# Exploring a minibinder for a bacterial MmcQ/YjbR family protein

The target is a bacterial MmcQ/YjbR family DNA-binding protein.

Target sequence: MTPAAFRKLALSHHETEERQHMNHPDFRVAGKIFATLGYPDKTRGMVKLSPEDQHYFSKDYPDIFIPVKGAWGRRGATSVQLKAAKKEVLAKAIAAAWRNVAPRRLVQPKNST

Starting binder sequence: SEEREERLESLEIRLENDLWLFYMGVMDLRRKIMEGKISEEKAKERLDEIAKIFDKIVELIEKIRRVQ

Computed backbone of the complex, before any changes:
């Protein structure tokens, strides 16, 4: 998959906007970053997965989803090899990242009061 | 007040974002250096950008303290 395809998949989600930091796109839901492009280079993206989702994606697709080293990797930050990622797999990972970061009102339509 | 609560929430979101950007920037630069995929000149430019994120983080912490 290409950076353009990653971008399109990221922006397909509700209340998602693109911003730029250090000339690299980041994607935010309700103001919170859930994905970026171009870190560390233009062949890669990054997704903020829950640690549980990170485990499953990196286990099932170790050539595509590589946990970032250090504390942020342990909190779910995951590098994405764009060329190795097919559309279906990339879409699932981006959706999981969006769901992990999105406010509950966007993920769960019923109240939990 | 609701205005104070909303301001704190907005500041905290920005702080969380900048912490992620700072850490990701540091770790990505470290990897590029170790892989030999970045020139010394570009590495220095990236370090300056990362340092500016740190300055923003400090400013956000000070703003949060003033609102509380």
């Amino acid at each position: 998959m290409t950076p353009a395809a990653f971008r399109k998949l990221a922006l397909s989600h509700h209340e998602t906007e693109e911003r730029q930091h250090m000339n690299h796109p980041d994607f935010r839901v309700a103001g919170k970053i859930f994905a970026t492009l171009g870190y560390p280079d233009k062949t890669r993206g990054m997704v903020k997965l829950s640690p549980e989702d990170q485990h499953y994606f990196s286990k099932d697709y170790p050539d595509i989803f590589i946990p970032v080293k250090g504390a942020w990797g342990r909190r779910g930050a995951t590098s994405v090899q764009l060329k190795a990622a097919k559309k279906e797999v990339l879409a699932k990972a981006i959706a999981a990242a969006w769901r992990n970061v999105a406010p509950r009102r966007l993920v769960q339509p019923k109240n939990s009061t | 007040s609701e205005e104070r609560e909303e301001r704190l929430e907005s500041l905290e979101i920005r702080l969380e974002n900048d912490l992620w950007l700072f850490y990701m920037g540091v770790m990505d630069l470290r990897r590029k250096i170790m892989e030999g995929k970045i020139s010394e000149e570009k590495a220095k430019e990236r370090l300056d950008e990362i340092a500016k994120i740190f300055d923003k983080i400090v400013e956000l912490i000070e703003k949060i303290r003033r609102v509380q």

Every target–binder structure here is a computer model, and every binding outcome is a prediction drawn from those models, not a measurement.

## 1. What does Asp28Tyr/Glu49Gln/Ile53Phe do to the starting binder?

Prediction: This variant stabilizes the complex and becomes the running best.

On the binder's first helix, Tyr28 keeps the aspartate's contacts with target Tyr39 and Pro40 and also reaches His24. On the second helix, Gln49 and Phe53 rest against target Met22, as their predecessors did. Aromatic rings plausibly suit these ring-rich and nonpolar surfaces, though no single substitution can take the credit.

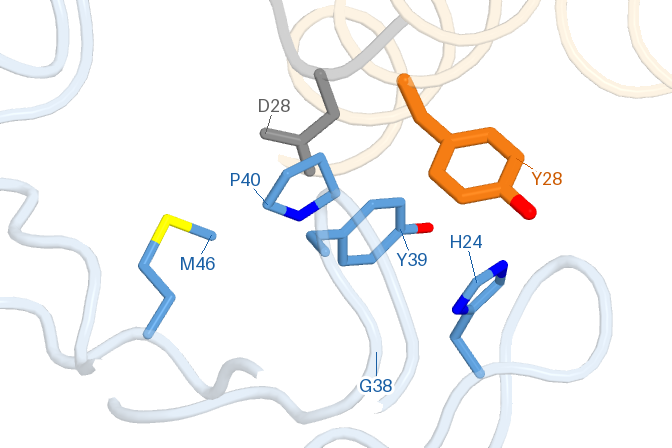
Asp28Tyr near target His24, Tyr39 and Pro40, with the old side chain in gray, the new one in orange and target residues in blue. These views use one predicted model apiece and draw its polar contacts as dashes; the text counts only contacts that most of the models share.

## 2. How does Ile13Leu/Arg31Phe/Ile50Leu compare?

Prediction: Binding is essentially unchanged.

Binder Leu13 touches target Gly31 as well as Lys32, Phe31 adds target Asp41 to the arginine's contact with Pro40, and Leu50 stays against target Met22. The extra contact brings no net benefit. As with any variant that fails to improve on the running best, these substitutions are not carried forward.

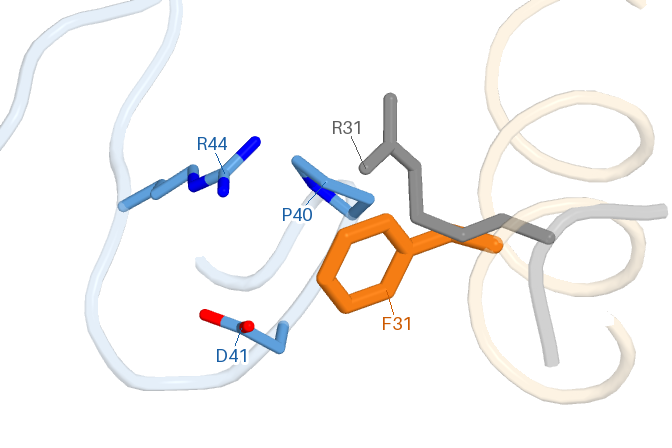
Arg31Phe beside target Pro40, Asp41 and Arg44.

## 3. What happens with Asn17Glu/Met24Gln/Arg46Glu?

Prediction: The complex is strongly destabilized.

The variant cannot be placed reliably on the target, so only the old contacts offer clues. Binder Asn17 hydrogen-bonds to the backbone of target Gly31 and Ile33, Met24 lies against Thr36, Tyr39 and Met46, and Arg46 hydrogen-bonds to His24. Altering a backbone anchor, making a greasy side chain polar and reversing a charge could each be costly.

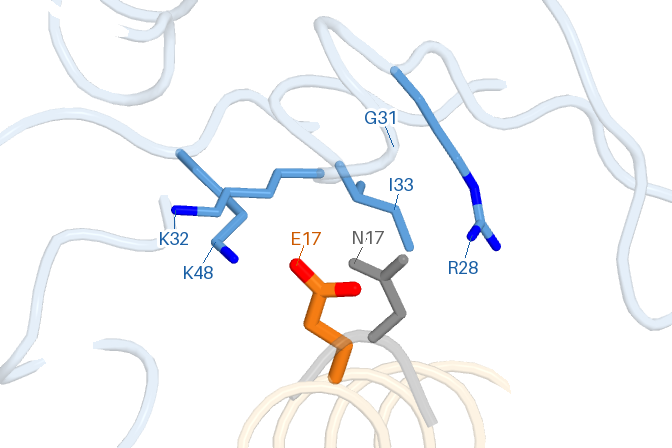
Asn17Glu with target Gly31, Lys32, Ile33 and Lys48.

## 4. Where does Ile13Leu/Glu16Val/Gln49Glu lead?

Prediction: Binding is greatly reduced, and again no trustworthy bound arrangement emerges.

In the running best, binder Glu16 forms a salt bridge with target Lys32, which valine cannot do. That loss is a reasonable suspect, since Leu13 appeared in the neutral variant 2 and Glu49 in the starting design. The combination leaves the cause unsettled.

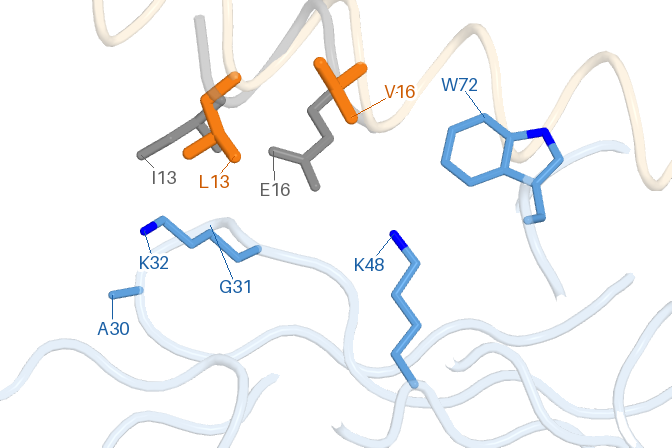
Ile13Leu/Glu16Val near target Gly31, Lys32, Lys48 and Trp72.

## 5. What is the effect of Leu21Ile?

Prediction: The substitution stabilizes the complex, giving a new running best.

Like leucine, binder Ile21 nestles against His21 and Ile33 on the target's strands. Nearby, binder Met24 loses touch with target Thr36. These contacts do not explain the gain, although branching closer to the backbone may give a better fit at the same size.

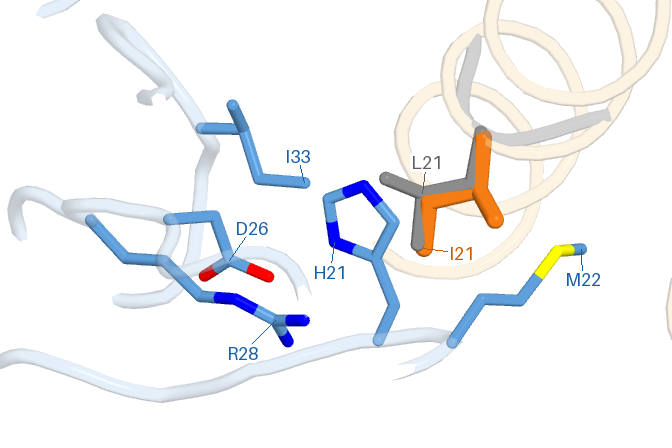
Leu21Ile alongside target His21 and Ile33.

## 6. How does the binder respond to Glu16Val/Tyr28Leu/Arg46Thr?

Prediction: Binding is reduced.

Binder Val16 gives up the salt bridge to target Lys32 and only grazes Lys48 and Trp72. Leu28 retains target His24 and Tyr39 but not Pro40. Thr46 makes no lasting contact, whereas arginine hydrogen-bonded to His24 and the Met22 backbone. Elsewhere, binder Met24 regains target Thr36 and Arg31 hydrogen-bonds to the Pro40 backbone, apparently too little to compensate.

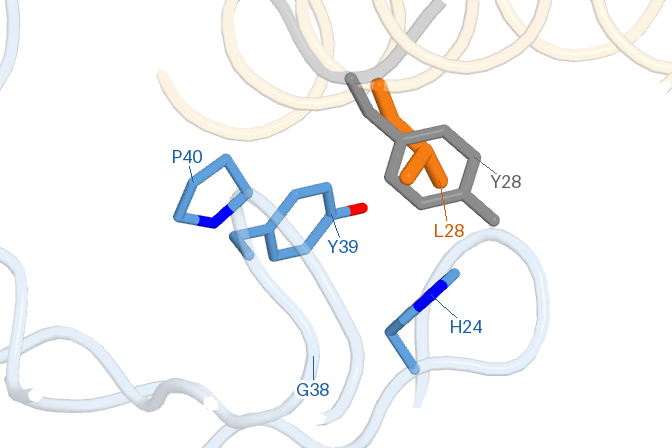
Tyr28Leu near target His24, Tyr39 and Pro40.

## 7. What does Asn17Asp do on its own?

Prediction: It sharply destabilizes the complex.

Binder Asp17 keeps the hydrogen bond to the target's Ile33 backbone and gains a salt bridge with Lys48, but loses the bond to Gly31. Binder Glu16 also loses its salt bridge to target Lys32, and Tyr23 its hydrogen bond to the Lys69 backbone. Asparagine's amide can both donate and accept hydrogen bonds, while aspartate only accepts, which probably leaves it a poor match for this stretch of backbone.

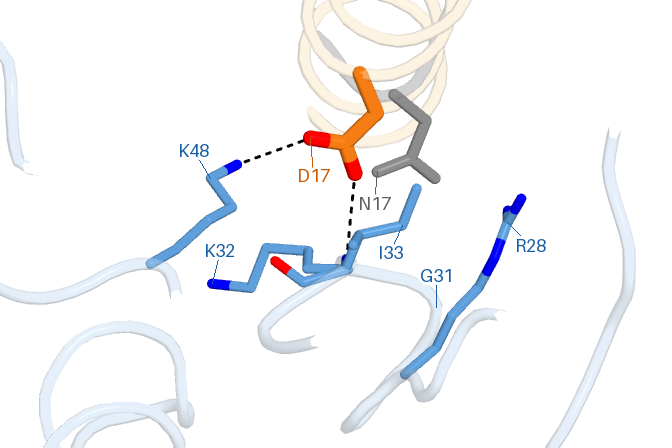
Asn17Asp with target Gly31, Lys32, Ile33 and Lys48.

## 8. How does Lys32Phe/Arg46Thr/Phe53Ile fare?

Prediction: This variant destabilizes the complex.

Binder Phe32 meets target Pro40 and Asp41 more fully than lysine did. The second helix, however, loosens its hold: Thr46 lacks arginine's hydrogen bonds, Ile53 only brushes target Met22, and Ile50 no longer touches it. The weaker coverage of the Met22 loop seems to outweigh the added contact.

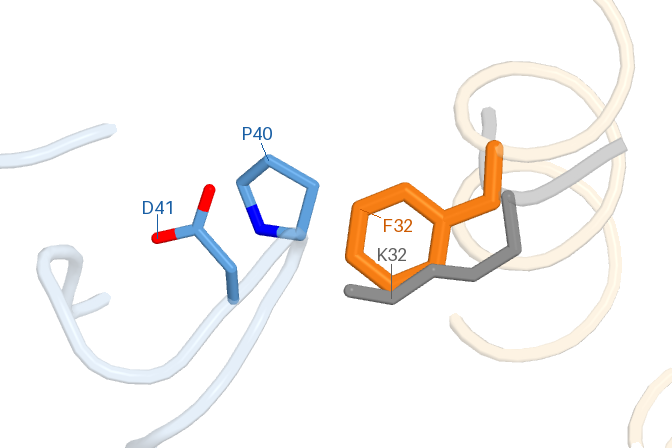
Lys32Phe next to target Pro40 and Asp41.

## 9. What follows from Glu16Phe?

Prediction: Binding is reduced relative to the running best.

Binder Glu16 lies against target Lys32 and Trp72 and pairs with the lysine's charge. Phenylalanine forfeits that pairing and makes only glancing contact with Trp72. This single substitution suggests that a negative charge serves position 16 better than hydrophobic bulk, even beside a tryptophan.

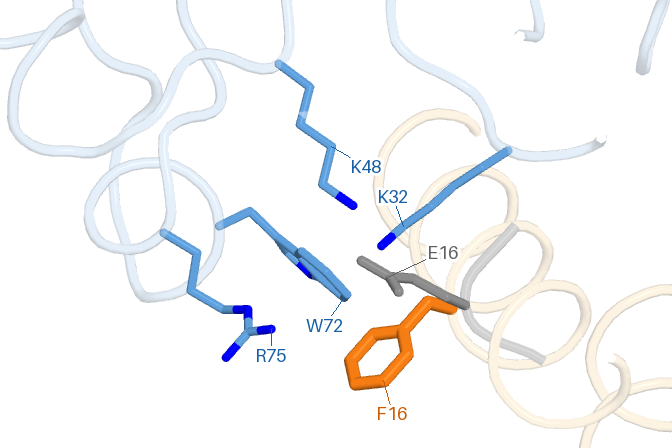
Glu16Phe among target Lys32, Lys48, Trp72 and Arg75.

## 10. What difference does Tyr28Gln make?

Prediction: The complex is destabilized.

Binder Gln28 hydrogen-bonds to target His24 and the Gly38 backbone but abandons Tyr39 and Pro40. Although binder Met27 picks up target Tyr39, Arg46 loses its hydrogen bond to His24, and neither Arg46 nor Gln49 still packs against Met22. The new polar bonds seem a poor trade for tyrosine's broad face, and glutamine may compete with Arg46 for His24.

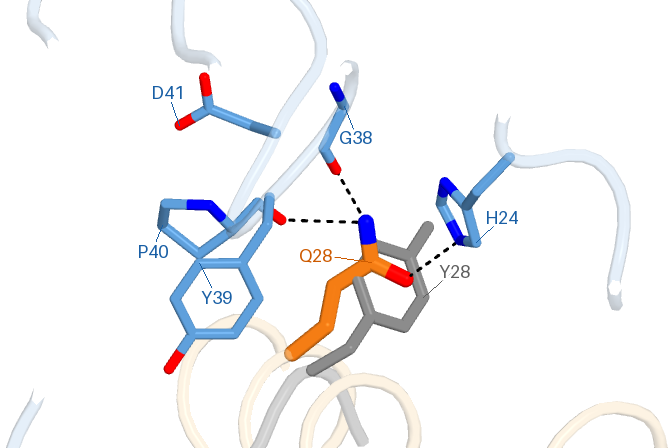
Tyr28Gln with target His24, Gly38, Tyr39 and Pro40.

## 11. What comes of Trp20Asn/Gln49Trp/Ile50Phe?

Prediction: Binding is severely reduced.

Binder Trp20 spans target Ile33, Thr36, Met46, Lys48, Trp72 and Ala77, of which Asn20 keeps only Trp72. Trp49 and Phe50 still touch target Met22, but binder Phe53 loses that contact and Arg46 loses its bond to His24. Both uncovering a largely nonpolar patch and crowding the second helix could contribute.

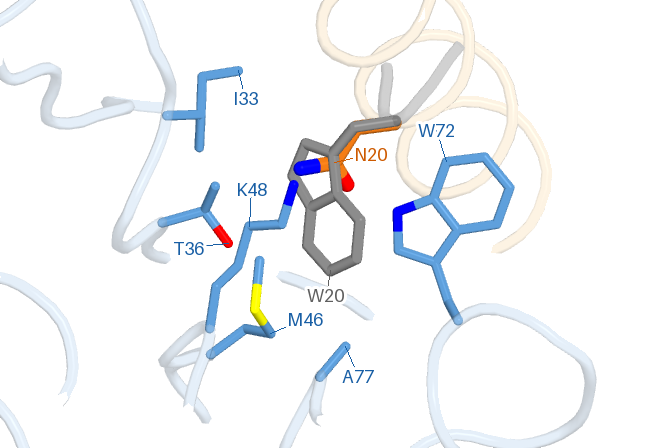
Trp20Asn near target Ile33, Met46, Lys48 and Trp72.

## 12. How does Trp20Leu play out?

Prediction: Binding is improved, and this variant takes over as the running best.

Binder Leu20 no longer reaches target Thr36 or Ala77, yet holds on to Ile33, Met46, Lys48 and Trp72. Leucine may cover the heart of this patch while fitting more comfortably than the large, rigid indole. Touching more of the target is not necessarily an advantage.

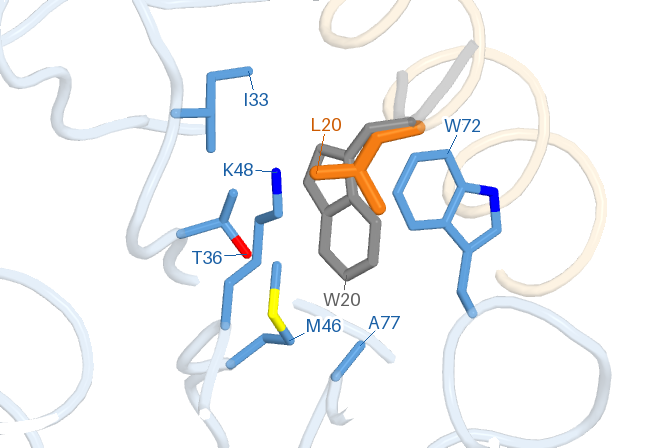
Trp20Leu with target Ile33, Thr36, Met46, Lys48, Trp72 and Ala77.

## 13. What does Leu20Val/Ile21Tyr/Tyr28Trp change?

Prediction: The variant heavily destabilizes the complex.

The shorter binder Val20 falls away from target Met46 and Lys48. Tyr21 extends to target Tyr39 and hydrogen-bonds to Asp26, while Trp28 retains only Tyr39. Binder Arg31 gains a salt bridge to target Asp41, but Arg46 loses its hydrogen bonds to Met22 and His24. Redistributing bulk along the first helix may upset how both helices sit.

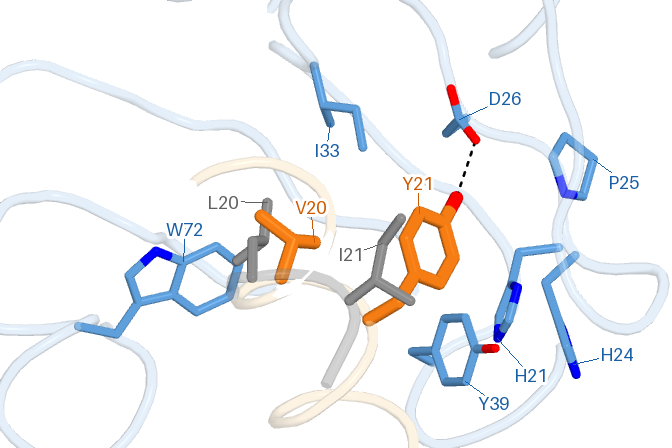
Ile21Tyr/Leu20Val near target His21, Asp26, Ile33, Tyr39 and Trp72.

## 14. What is the result of Tyr23His?

Prediction: Binding stays about the same, so the running best keeps Tyr23.

Binder His23 reproduces both the hydrogen bond to the target's Lys69 backbone and the contact with Trp72. Either ring appears able to do this job, since each combines a flat surface with a hydrogen-bonding group.

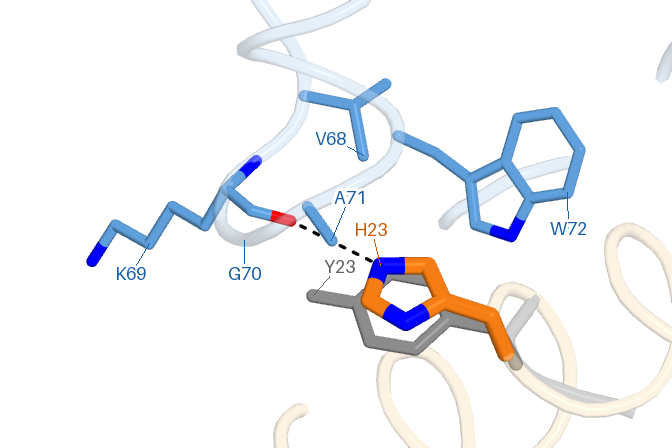
Tyr23His beside target Val68, Lys69 and Trp72.

## 15. How does Asn17Asp/Met27Arg/Arg31Gln turn out?

Prediction: Binding is drastically reduced.

Binder Asp17 again exchanges the hydrogen bond to target Gly31 for a salt bridge with Lys48. Its neighbor Glu16 loses its bridges to both Lys32 and Lys48, along with its Trp72 contact. Arg27 and Gln31 scarcely reach target Lys69 and Pro40, respectively. Given variant 7, Asn17Asp could account for much of the damage.

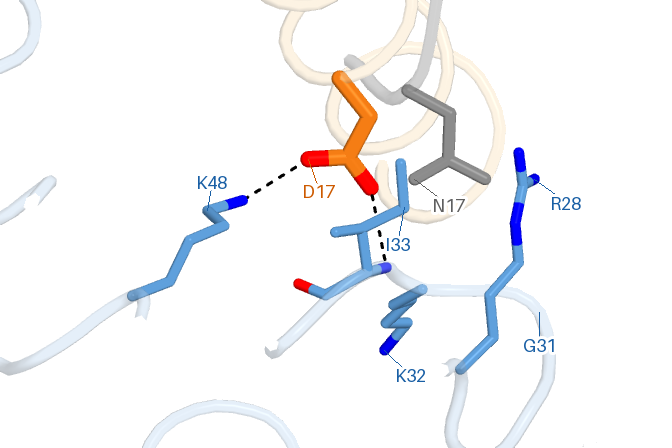
Asn17Asp surrounded by target Gly31, Lys32, Ile33 and Lys48.

## 16. What happens with Glu16Val/Asn17Gln/Tyr28Phe?

Prediction: The complex is strongly destabilized, with no dependable binding geometry to inspect.

Binder Val16 cannot form glutamate's salt bridges to target Lys32 and Lys48. Gln17 preserves the amide but lengthens its tether, possibly misaligning it with the target backbone at Gly31 and Ile33. Phe28 removes tyrosine's hydroxyl, an effect that cannot be separated from the others.

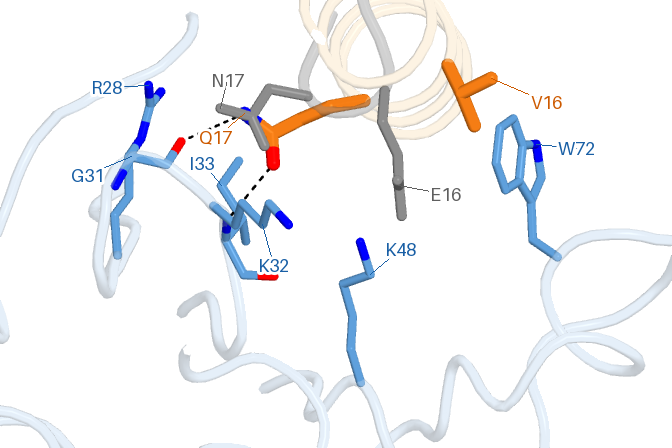
Asn17Gln/Glu16Val near target Gly31, Lys32, Ile33, Lys48 and Trp72.

## 17. Where does Glu16Asp/Leu19Ser/Met24Leu lead?

Prediction: The variant stabilizes the complex and becomes the running best.

Binder Asp16 keeps the salt bridge to target Lys48 and still touches Lys32, though it no longer bridges to that lysine or contacts Trp72. Ser19, like leucine, only skims target Trp72. Leu24 retains target Tyr39 but not Met46. Elsewhere, binder Arg31 gains a salt bridge with target Asp41. That may help, but the contacts do not fully explain the gain or single out a substitution.

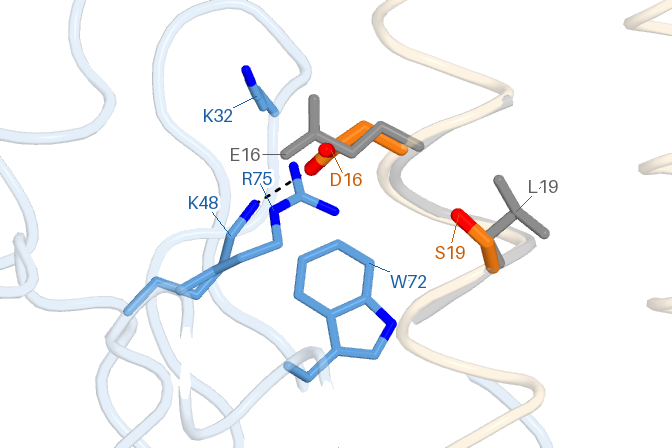
Glu16Asp/Leu19Ser near target Lys32, Lys48 and Trp72.

## The overall best design

Variant 17 is the best overall, carrying Glu16Asp/Leu19Ser/Trp20Leu/Leu21Ile/Met24Leu/Asp28Tyr/Glu49Gln/Ile53Phe. Its interface is modeled with confidence, and its predicted binding is far better than that of the starting design.

Final binder sequence: SEEREERLESLEIRLDNDSLIFYLGVMYLRRKIMEGKISEEKAKERLDQIAKFFDKIVELIEKIRRVQ

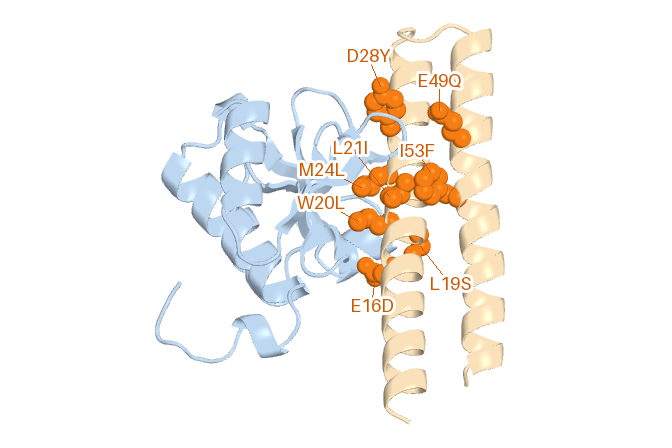
The whole final complex, with the target in pale blue, the binder in pale orange and side chains that differ from the start as orange spheres.

## What this target wants from a binder

On the binder's first helix, the predictions favor Asn17, whose short amide engages the target backbone at Gly31 and Ile33. Beside it, position 16 does best with an acidic residue facing target Lys32 and Lys48.

The nonpolar center favors medium-sized aliphatic side chains: Leu20 against target Ile33, Met46 and Trp72, and Ile21 against His21 and Ile33. Further along, the favored residues are tyrosine or histidine at 23, for target Trp72 and the Lys69 backbone, and Tyr28, for His24 and Tyr39.

On the second helix, the predictions favor Arg46 hydrogen-bonding to target His24 and the Met22 backbone, with Gln49, Ile50 and Phe53 gathered around Met22. The evidence here comes only from combined substitutions.

The models argue against replacing Asn17, putting a hydrophobic residue at 16 or swapping Tyr28 for glutamine. Less directly, they disfavor shrinking position 20 below leucine or giving up Arg46. Above all, they disfavor gaining a new salt bridge or hydrogen bond at the expense of these established contacts.